Client: What surface of the target does this nanobody cover?

Consultant: A mostly helical face, plus an adjoining loop, of a DUF1492 domain-containing protein from Holdemania. All structures and binding effects here are computed, not measured.

Client: The target sequence is: MNKPLKCREQEGVIRYLTQCYRKSCQRLKLHRFLTPEKKQEHKDQQQCDELTVALYESALEAMPETYREIIVREFLDESADGWFYNYYTKSTFYRLRQRAIHEFMDCLNV

The starting nanobody, numbered sequentially rather than by an antibody scheme, is: EVQLVESGGGLVQAGGSLRLSCVASGITSDIPYMAWYRQPPGNERDWVATIGTAFTSYADSVKGRFTVSRDNAKNTLYLQMNSLEPEDTATYYCWDLATQIWGQGTLVTVSS

Computed backbone of the complex, before any changes:
Amino acid sequence: MNKPLKCREQEGVIRYLTQCYRKSCQRLKLHRFLTPEKKQEHKDQQQCDELTVALYESALEAMPETYREIIVREFLDESADGWFYNYYTKSTFYRLRQRAIHEFMDCLNV
Amino acid sequence: EVQLVESGGGLVQAGGSLRLSCVASGITSDIPYMAWYRQPPGNERDWVATIGTAFTSYADSVKGRFTVSRDNAKNTLYLQMNSLEPEDTATYYCWDLATQIWGQGTLVTVSS
Repeated sequence: MNKPLKCREQEGVIRYLTQCYRKSCQRLKLHRFLTPEKKQEHKDQQQCDELTVALYESALEAMPETYREIIVREFLDESADGWFYNYYTKSTFYRLRQRAIHEFMDCLNV
Repeated sequence: EVQLVESGGGLVQAGGSLRLSCVASGITSDIPYMAWYRQPPGNERDWVATIGTAFTSYADSVKGRFTVSRDNAKNTLYLQMNSLEPEDTATYYCWDLATQIWGQGTLVTVSS
């Protein structure tokens, strides 16, 4: 039986998974330009990167759209700090942010 | 050389439609994550829409009016903008997460 992660731990995990997602996207784009020898050398890495992309995006697709927007803006996007003040009070935003992170983690069954 | 080039901007009446294009070179558009941003005059750049392999996502202000899509054969990302409002006036940019490269932008002006 797995214990639920605390909010601080969940934030660390989603940041790490987002970094993995970005790196996987980068490697997949570059893989297309490798020589045949290097493509063979990196075949296992390519397969792992495809799985990483699929899992991350499946979690985003499964989320309610409001929560998806928060994850996108907070972790993937180049948004300025405080982007949410156009939409939410600070207290409402941080409550929704915690729910969005929890939903993302639930979609990954972690 | 990696490059993103936007086109399709122009002047349009409120209620009208435009389709923006972003042609990628040196990278492919079929690997996620690519996005559209906009910068209204005198304001900060703001996220509009994102397309991945298996999902799309939209800012609240454009939901139901804008649609992001891509044509992998043409290596091109699109933003279909319907029911345009004067508040949609901005320079629109495309962006690629993997390379963190921005396009040069295309200006959209919506008159009332």

For the first step, suppose someone swaps in D96V. Is that an upgrade for binding?

Consultant: No, a large predicted downgrade. Asp96 in the binder's CDR3 forms a salt bridge with the target's Lys29. Valine cannot pair with that charge, which may be why no reliable pose emerges.

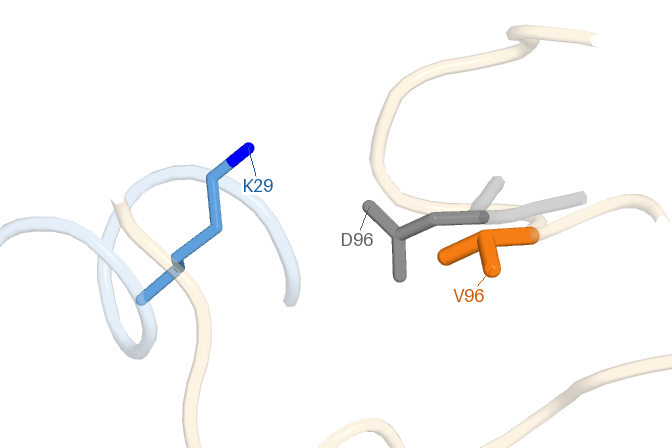
D96V beside the target's Lys29, with the old side chain gray, the new one orange and target residues blue. Here and below, any dashes link polar atoms that lie close in one sampled model; only those that persist from model to model count as bonds in the text.

Client: True or false: T28G, in CDR1, strengthens binding.

Consultant: False; predicted binding is essentially unchanged. Thr28 rests on the target's Arg32, and its backbone hydrogen-bonds to Lys29. Glycine only grazes the target's Arg32 and Phe33, so those contacts seem dispensable here. Threonine stays.

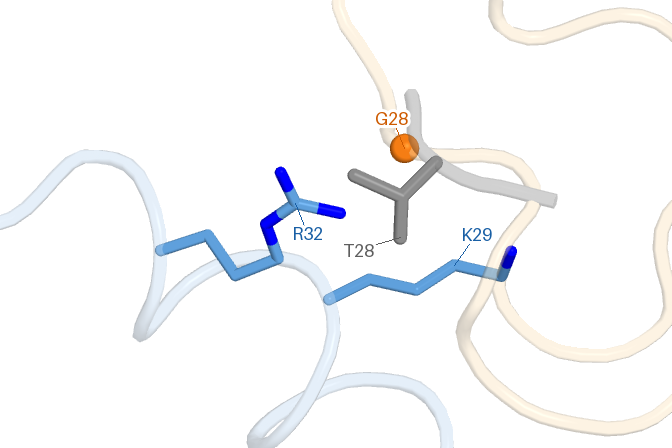
T28G with the target's Lys29 and Arg32.

Client: What happens when the binder carries A98G?

Consultant: Binding probably stays level. Ala98 in CDR3 nestles against the target's Cys25, Gln26 and Lys29, whereas glycine hardly reaches that helix. A new contact between the binder's Thr28 and the target's Phe33 may compensate. Alanine stays.

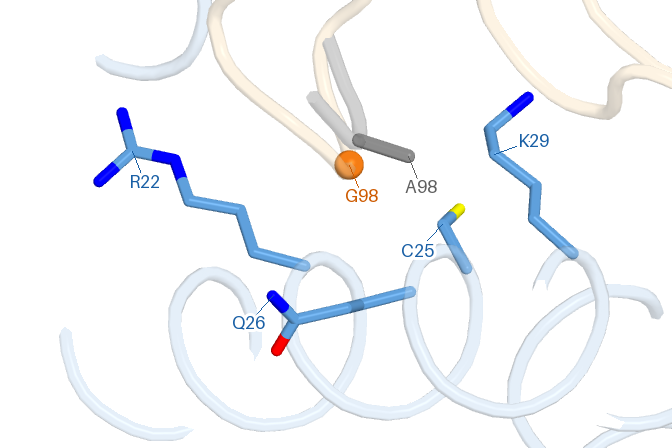
A98G with the target's Arg22, Cys25, Gln26 and Lys29.

Client: Would Y33M be an upgrade?

Consultant: No, a predicted downgrade. Methionine touches the target's Tyr21 and Leu76 just as tyrosine does, but nearby CDR1 residues lose their hold on the target's Leu28 and their backbone hydrogen bonds to Lys29. A flexible chain may support the loop less well than a ring.

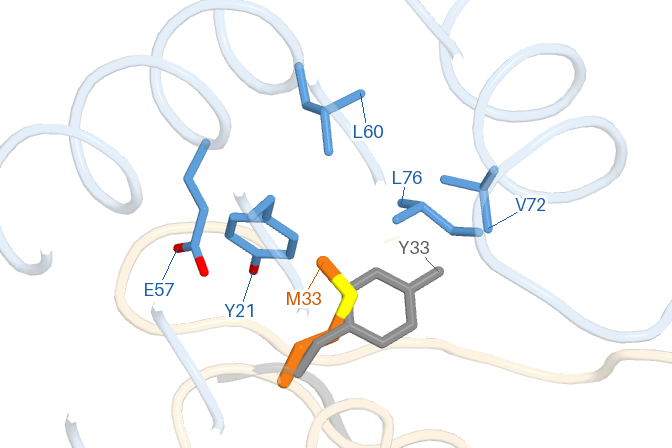
Y33M with the target's Tyr21, Glu57, Leu60, Val72 and Leu76.

Client: True or false: I31P, Y33A and G52A together strengthen binding.

Consultant: False; predicted binding gets much weaker, with no trustworthy pose. Ile31 lies against the target's Leu28 and Lys29, Tyr33 covers Tyr21 and Leu76, and Gly52 in CDR2 skims Glu57. Proline restricts the backbone, Ala33 removes bulk and Ala52 adds some, but no single swap can be blamed.

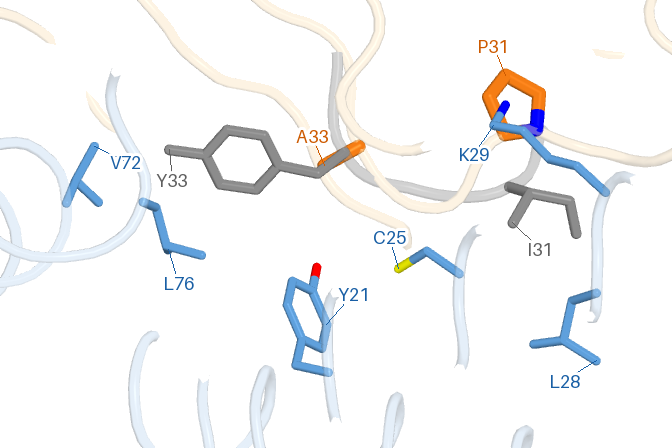
Y33A and I31P laid onto the earlier pose, near the target's Tyr21, Leu28, Lys29 and Leu76.

Client: What happens with T50N?

Consultant: Binding probably deteriorates, and the pose becomes uncertain. Thr50 in CDR2 only brushes the target's Val72, so the contacts explain little. Asparagine may be too polar beside that valine. The starting sequence is still the best design so far.

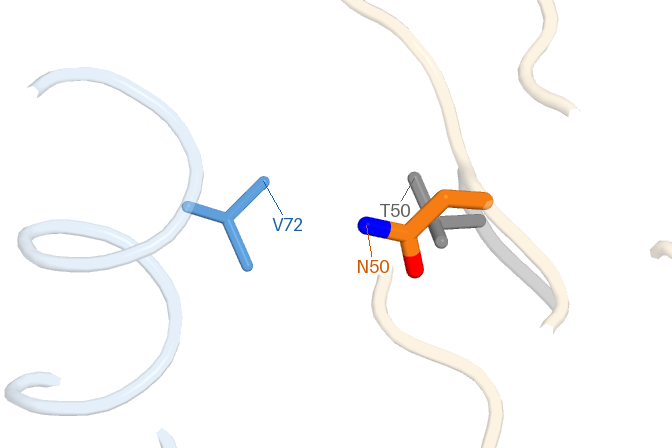
T50N with the target's Val72.

Client: Suppose someone swaps in F55S. An upgrade?

Consultant: No, a large predicted downgrade, without a dependable pose. Phe55 in CDR2 lies across the target's Glu57, Leu60 and Glu61. Its ring can cover the leucine and the glutamates' carbon stems, which small, polar serine presumably leaves bare.

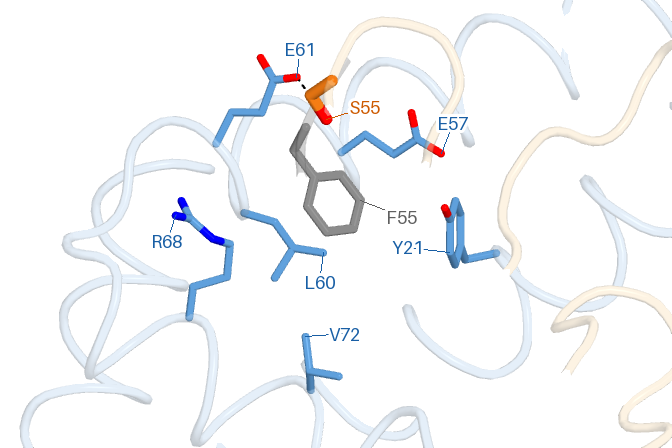
F55S with target residues including Glu57, Leu60 and Glu61.

Client: True or false: L97G strengthens binding.

Consultant: True, predicted binding improves, making this the best design so far. Leu97 in CDR3 presses on the target's Tyr21 and Arg22, while glycine just grazes Arg22. The binder's Tyr33 now reaches the target's Cys25, and Pro32 reaches Lys29, although other CDR1 contacts with Leu28 and Lys29 disappear. Removing bulk may let the loops settle more comfortably.

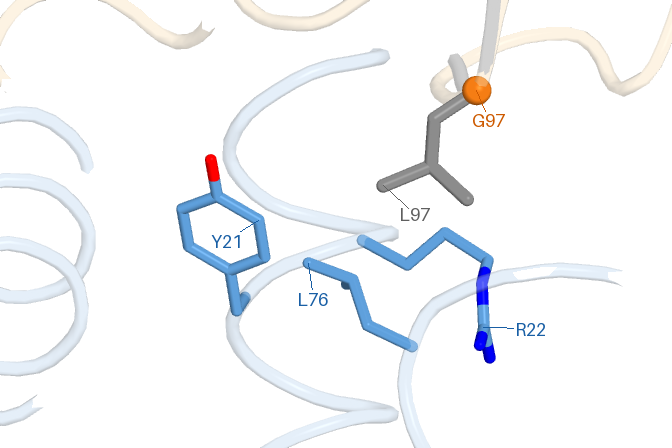
L97G with the target's Tyr21, Arg22 and Leu76.

Client: With Gly97 carried forward, what does G52H do?

Consultant: Binding probably deteriorates sharply, and no convincing pose remains. Gly52 sits just off the target's Glu57, next to CDR2 residues whose backbone bonds to that glutamate. Histidine may not fit, or may distort the loop.

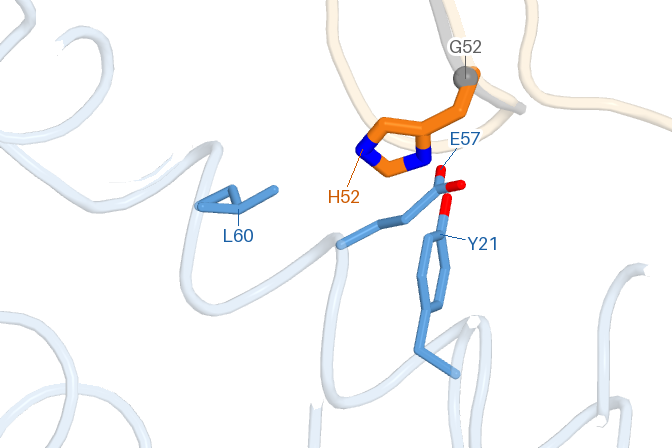
G52H laid onto the earlier pose, with the target's Tyr21, Glu57 and Leu60.

Client: Is Y33D an upgrade?

Consultant: No, a large predicted downgrade, with the pose unresolved. Tyr33 now contacts the target's Tyr21, Arg22, Cys25 and Leu76, and hydrogen-bonds to Arg22. Aspartate would put a short, charged group on a largely hydrophobic patch, likely a poor match.

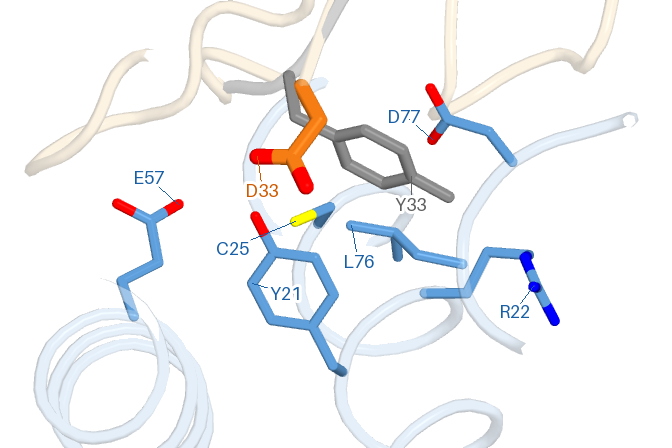
Y33D laid onto the earlier pose, near the target's Tyr21, Arg22, Cys25 and Leu76.

Client: True or false: Y33L, A54S and Q100R together strengthen binding.

Consultant: False; predicted binding gets weaker. Leu33 keeps the target's Tyr21 and Leu76 but gives up Arg22 and Cys25. Ser54 adds a side-chain hydrogen bond to the target's Glu57. In CDR3, where Gln100 makes only faint contact, arginine pairs with the target's Glu78 but also approaches its positive Arg22. Repulsion could contribute, though the swaps aren't separated.

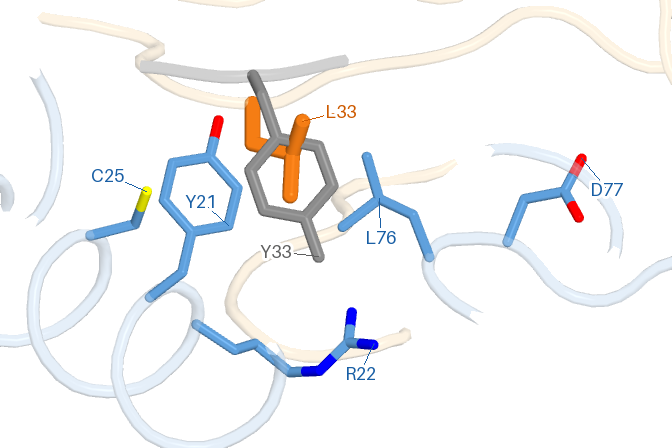
Y33L with target residues including Tyr21, Arg22, Cys25 and Leu76.

Client: What happens with D96E?

Consultant: Binding probably stays level. Glutamate keeps the salt bridge to the target's Lys29. That lysine gains a hydrogen bond from the binder's Thr99 but loses packing from Pro32 and Ala98. Given the valine result, charge seems to matter more than length. Aspartate stays.

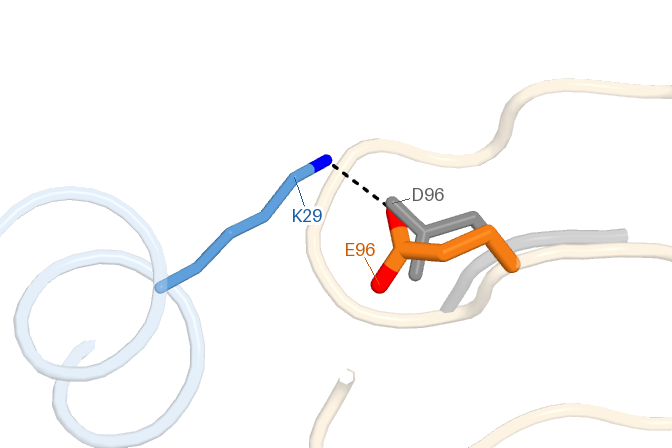
D96E with the target's Lys29.

Client: Suppose someone combines P32I, Y33L and A54S. An upgrade?

Consultant: Yes, a predicted upgrade, and all three join the best design so far. Like proline, Ile32 contacts the target's Cys25 and Lys29. Leu33 covers its Tyr21, Cys25 and Leu76, and Ser54 again adds a bond to Glu57. The binder's Thr53 also gains the target's Val53, while the backbones of Thr56 and Gly97 bond to Glu61 and Arg22. Compared with the previous triple swap, Ile32 is present and Arg100 absent, so either could explain the difference.

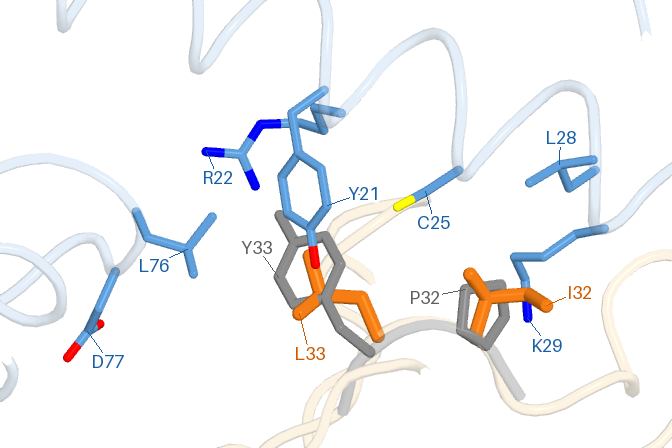
Y33L and P32I with target residues including Tyr21, Cys25, Lys29 and Leu76.

Client: True or false: D30E strengthens binding.

Consultant: False; predicted binding is essentially unchanged. Either acid in this CDR1 position forms a salt bridge with the target's Arg32 and a backbone bond to Lys29. Glutamate adds packing on the arginine, but the binder's Thr56 loses its bond to the target's Glu61. Aspartate stays.

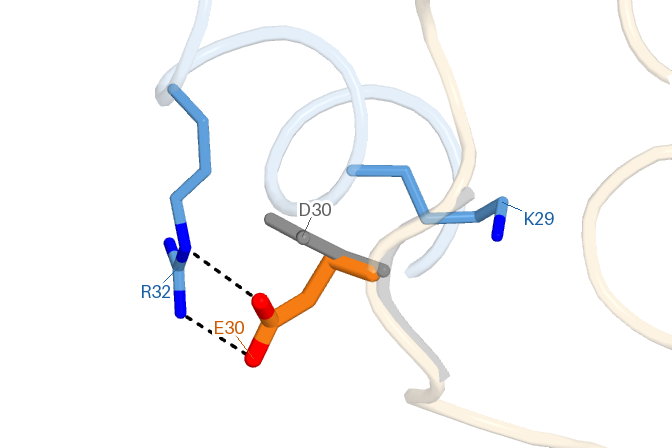
D30E with the target's Lys29 and Arg32.

Client: What happens with I32K, L33G and T53S?

Consultant: Binding probably deteriorates greatly, and the nanobody docks differently. Lys32 and Gly33 abandon the patch around the target's Cys25 for Asn86, and Ser53 keeps none of threonine's hold on the target's Val53 and Glu57. Losing hydrophobic bulk while placing a positive charge near the target's Lys29 is a plausible combined cause.

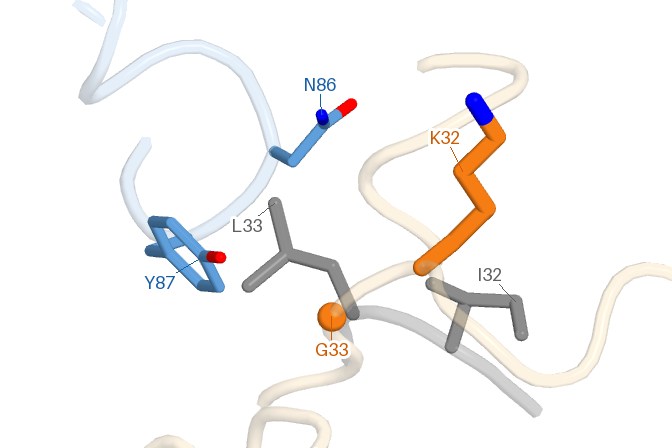
L33G and I32K, with the old binder laid onto the new pose, near the target's Asn86 and Tyr87.

Client: Would T28I, D30Q and A98F be an upgrade?

Consultant: No, a large predicted downgrade, with no credible pose. Thr28 touches the target's Lys29, Asp30 pairs with Arg32, and Ala98 fits against Cys25, Gln26 and Lys29. Glutamine removes a charge and phenylalanine may crowd the helix, but their shares, and isoleucine's, are unknown.

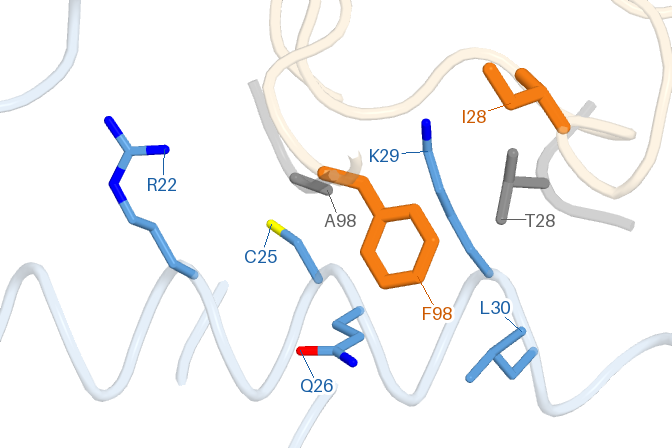
A98F and T28I with target residues including Cys25, Gln26, Lys29 and Leu30.

Client: True or false: T28G strengthens binding on the current background.

Consultant: True, predicted binding improves, and glycine joins the best design so far. It gives up threonine's packing on the target's Lys29 but now keeps the backbone hydrogen bond. In the binder's framework, Tyr37 gains packing on the target's Glu78, while Asp60 loses a bond to Glu69. These shifts don't clearly explain the gain, but a swap that is neutral in one setting can help in another.

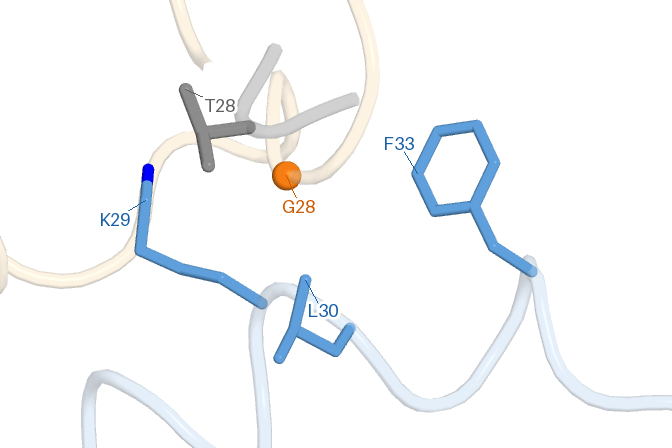
T28G with the target's Lys29, Leu30 and Phe33.

Client: What happens with F55Y?

Consultant: Binding probably deteriorates. Tyrosine touches the same target residues, Glu57, Leu60 and Glu61, so the contacts don't show why. Its hydroxyl may be costly to bury there. Phenylalanine stays.

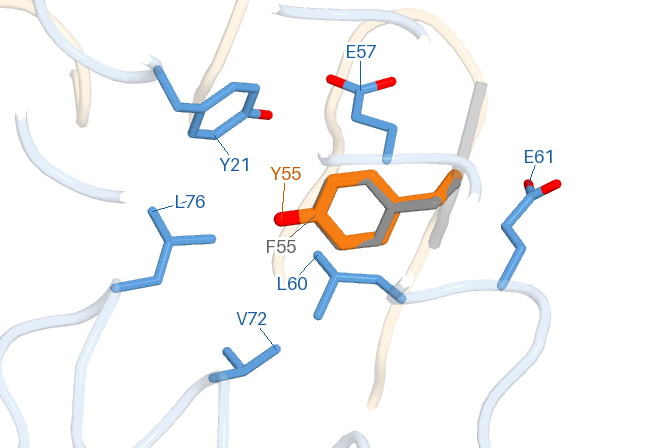
F55Y with target residues including Glu57, Leu60 and Glu61.

Client: Suppose someone swaps in S57G. An upgrade?

Consultant: No, more of a wash in the predictions. Ser57 in CDR2 leans on the target's Arg68, which glycine scarcely touches. New backbone bonds from the binder's Thr56 and Asp60 to the target's Arg68 and Glu69 may offset that. Serine stays.

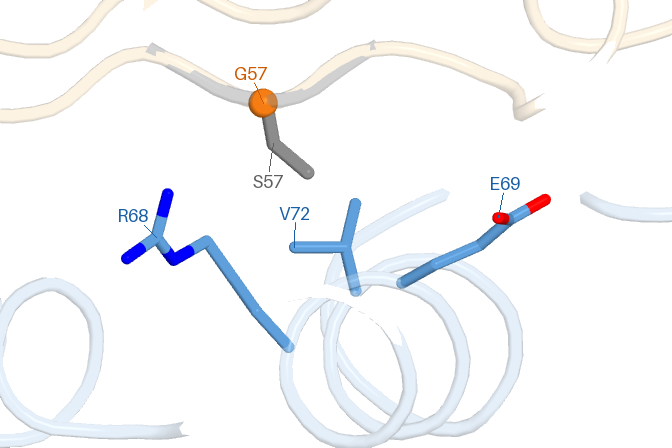
S57G with the target's Arg68, Glu69 and Val72.

Client: Which design comes out best overall?

Consultant: The one carrying T28G, P32I, Y33L, A54S and L97G. It has a confidently modelled interface and is predicted to bind far better than the start. Its sequence is: EVQLVESGGGLVQAGGSLRLSCVASGIGSDIILMAWYRQPPGNERDWVATIGTSFTSYADSVKGRFTVSRDNAKNTLYLQMNSLEPEDTATYYCWDGATQIWGQGTLVTVSS

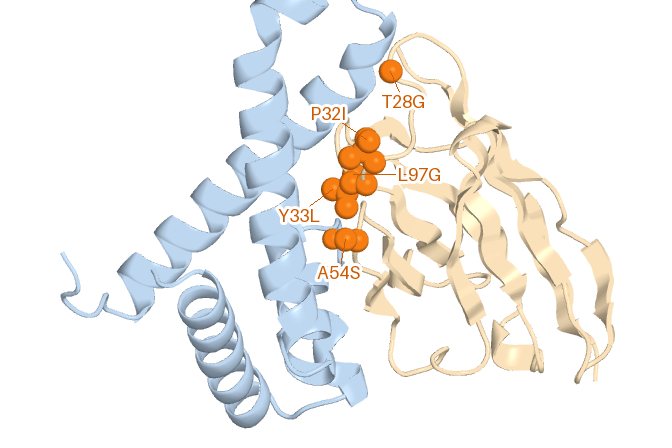
The final complex, with the target pale blue, the binder pale orange and side chains that differ from the start as orange spheres.

Client: So what does this target want from a binder?

Consultant: The predictions favor an acid at binder position 96 for the target's Lys29, and phenylalanine at 55 over its Leu60. They favor hydrophobic side chains at 32 and 33 against the target's Tyr21, Cys25 and Leu76, with isoleucine and leucine succeeding alongside Ser54. That serine and the binder's Thr53 hydrogen-bond to the target's Glu57, and either acid at binder position 30 pairs with its Arg32.

Small residues suit binder positions 52, 97 and 98, and glycine can help at 28. The framework also contacts the target, though no swap tests it: Tyr37 and Trp47 meet the target's Asp77, Asp46 pairs with Arg73, and Lys63 with Glu65 and Glu69.

The predictions argue against removing the charge at binder position 96, putting aspartate or methionine at 33, placing asparagine at 50, crowding 52, or bringing a hydroxyl to 55.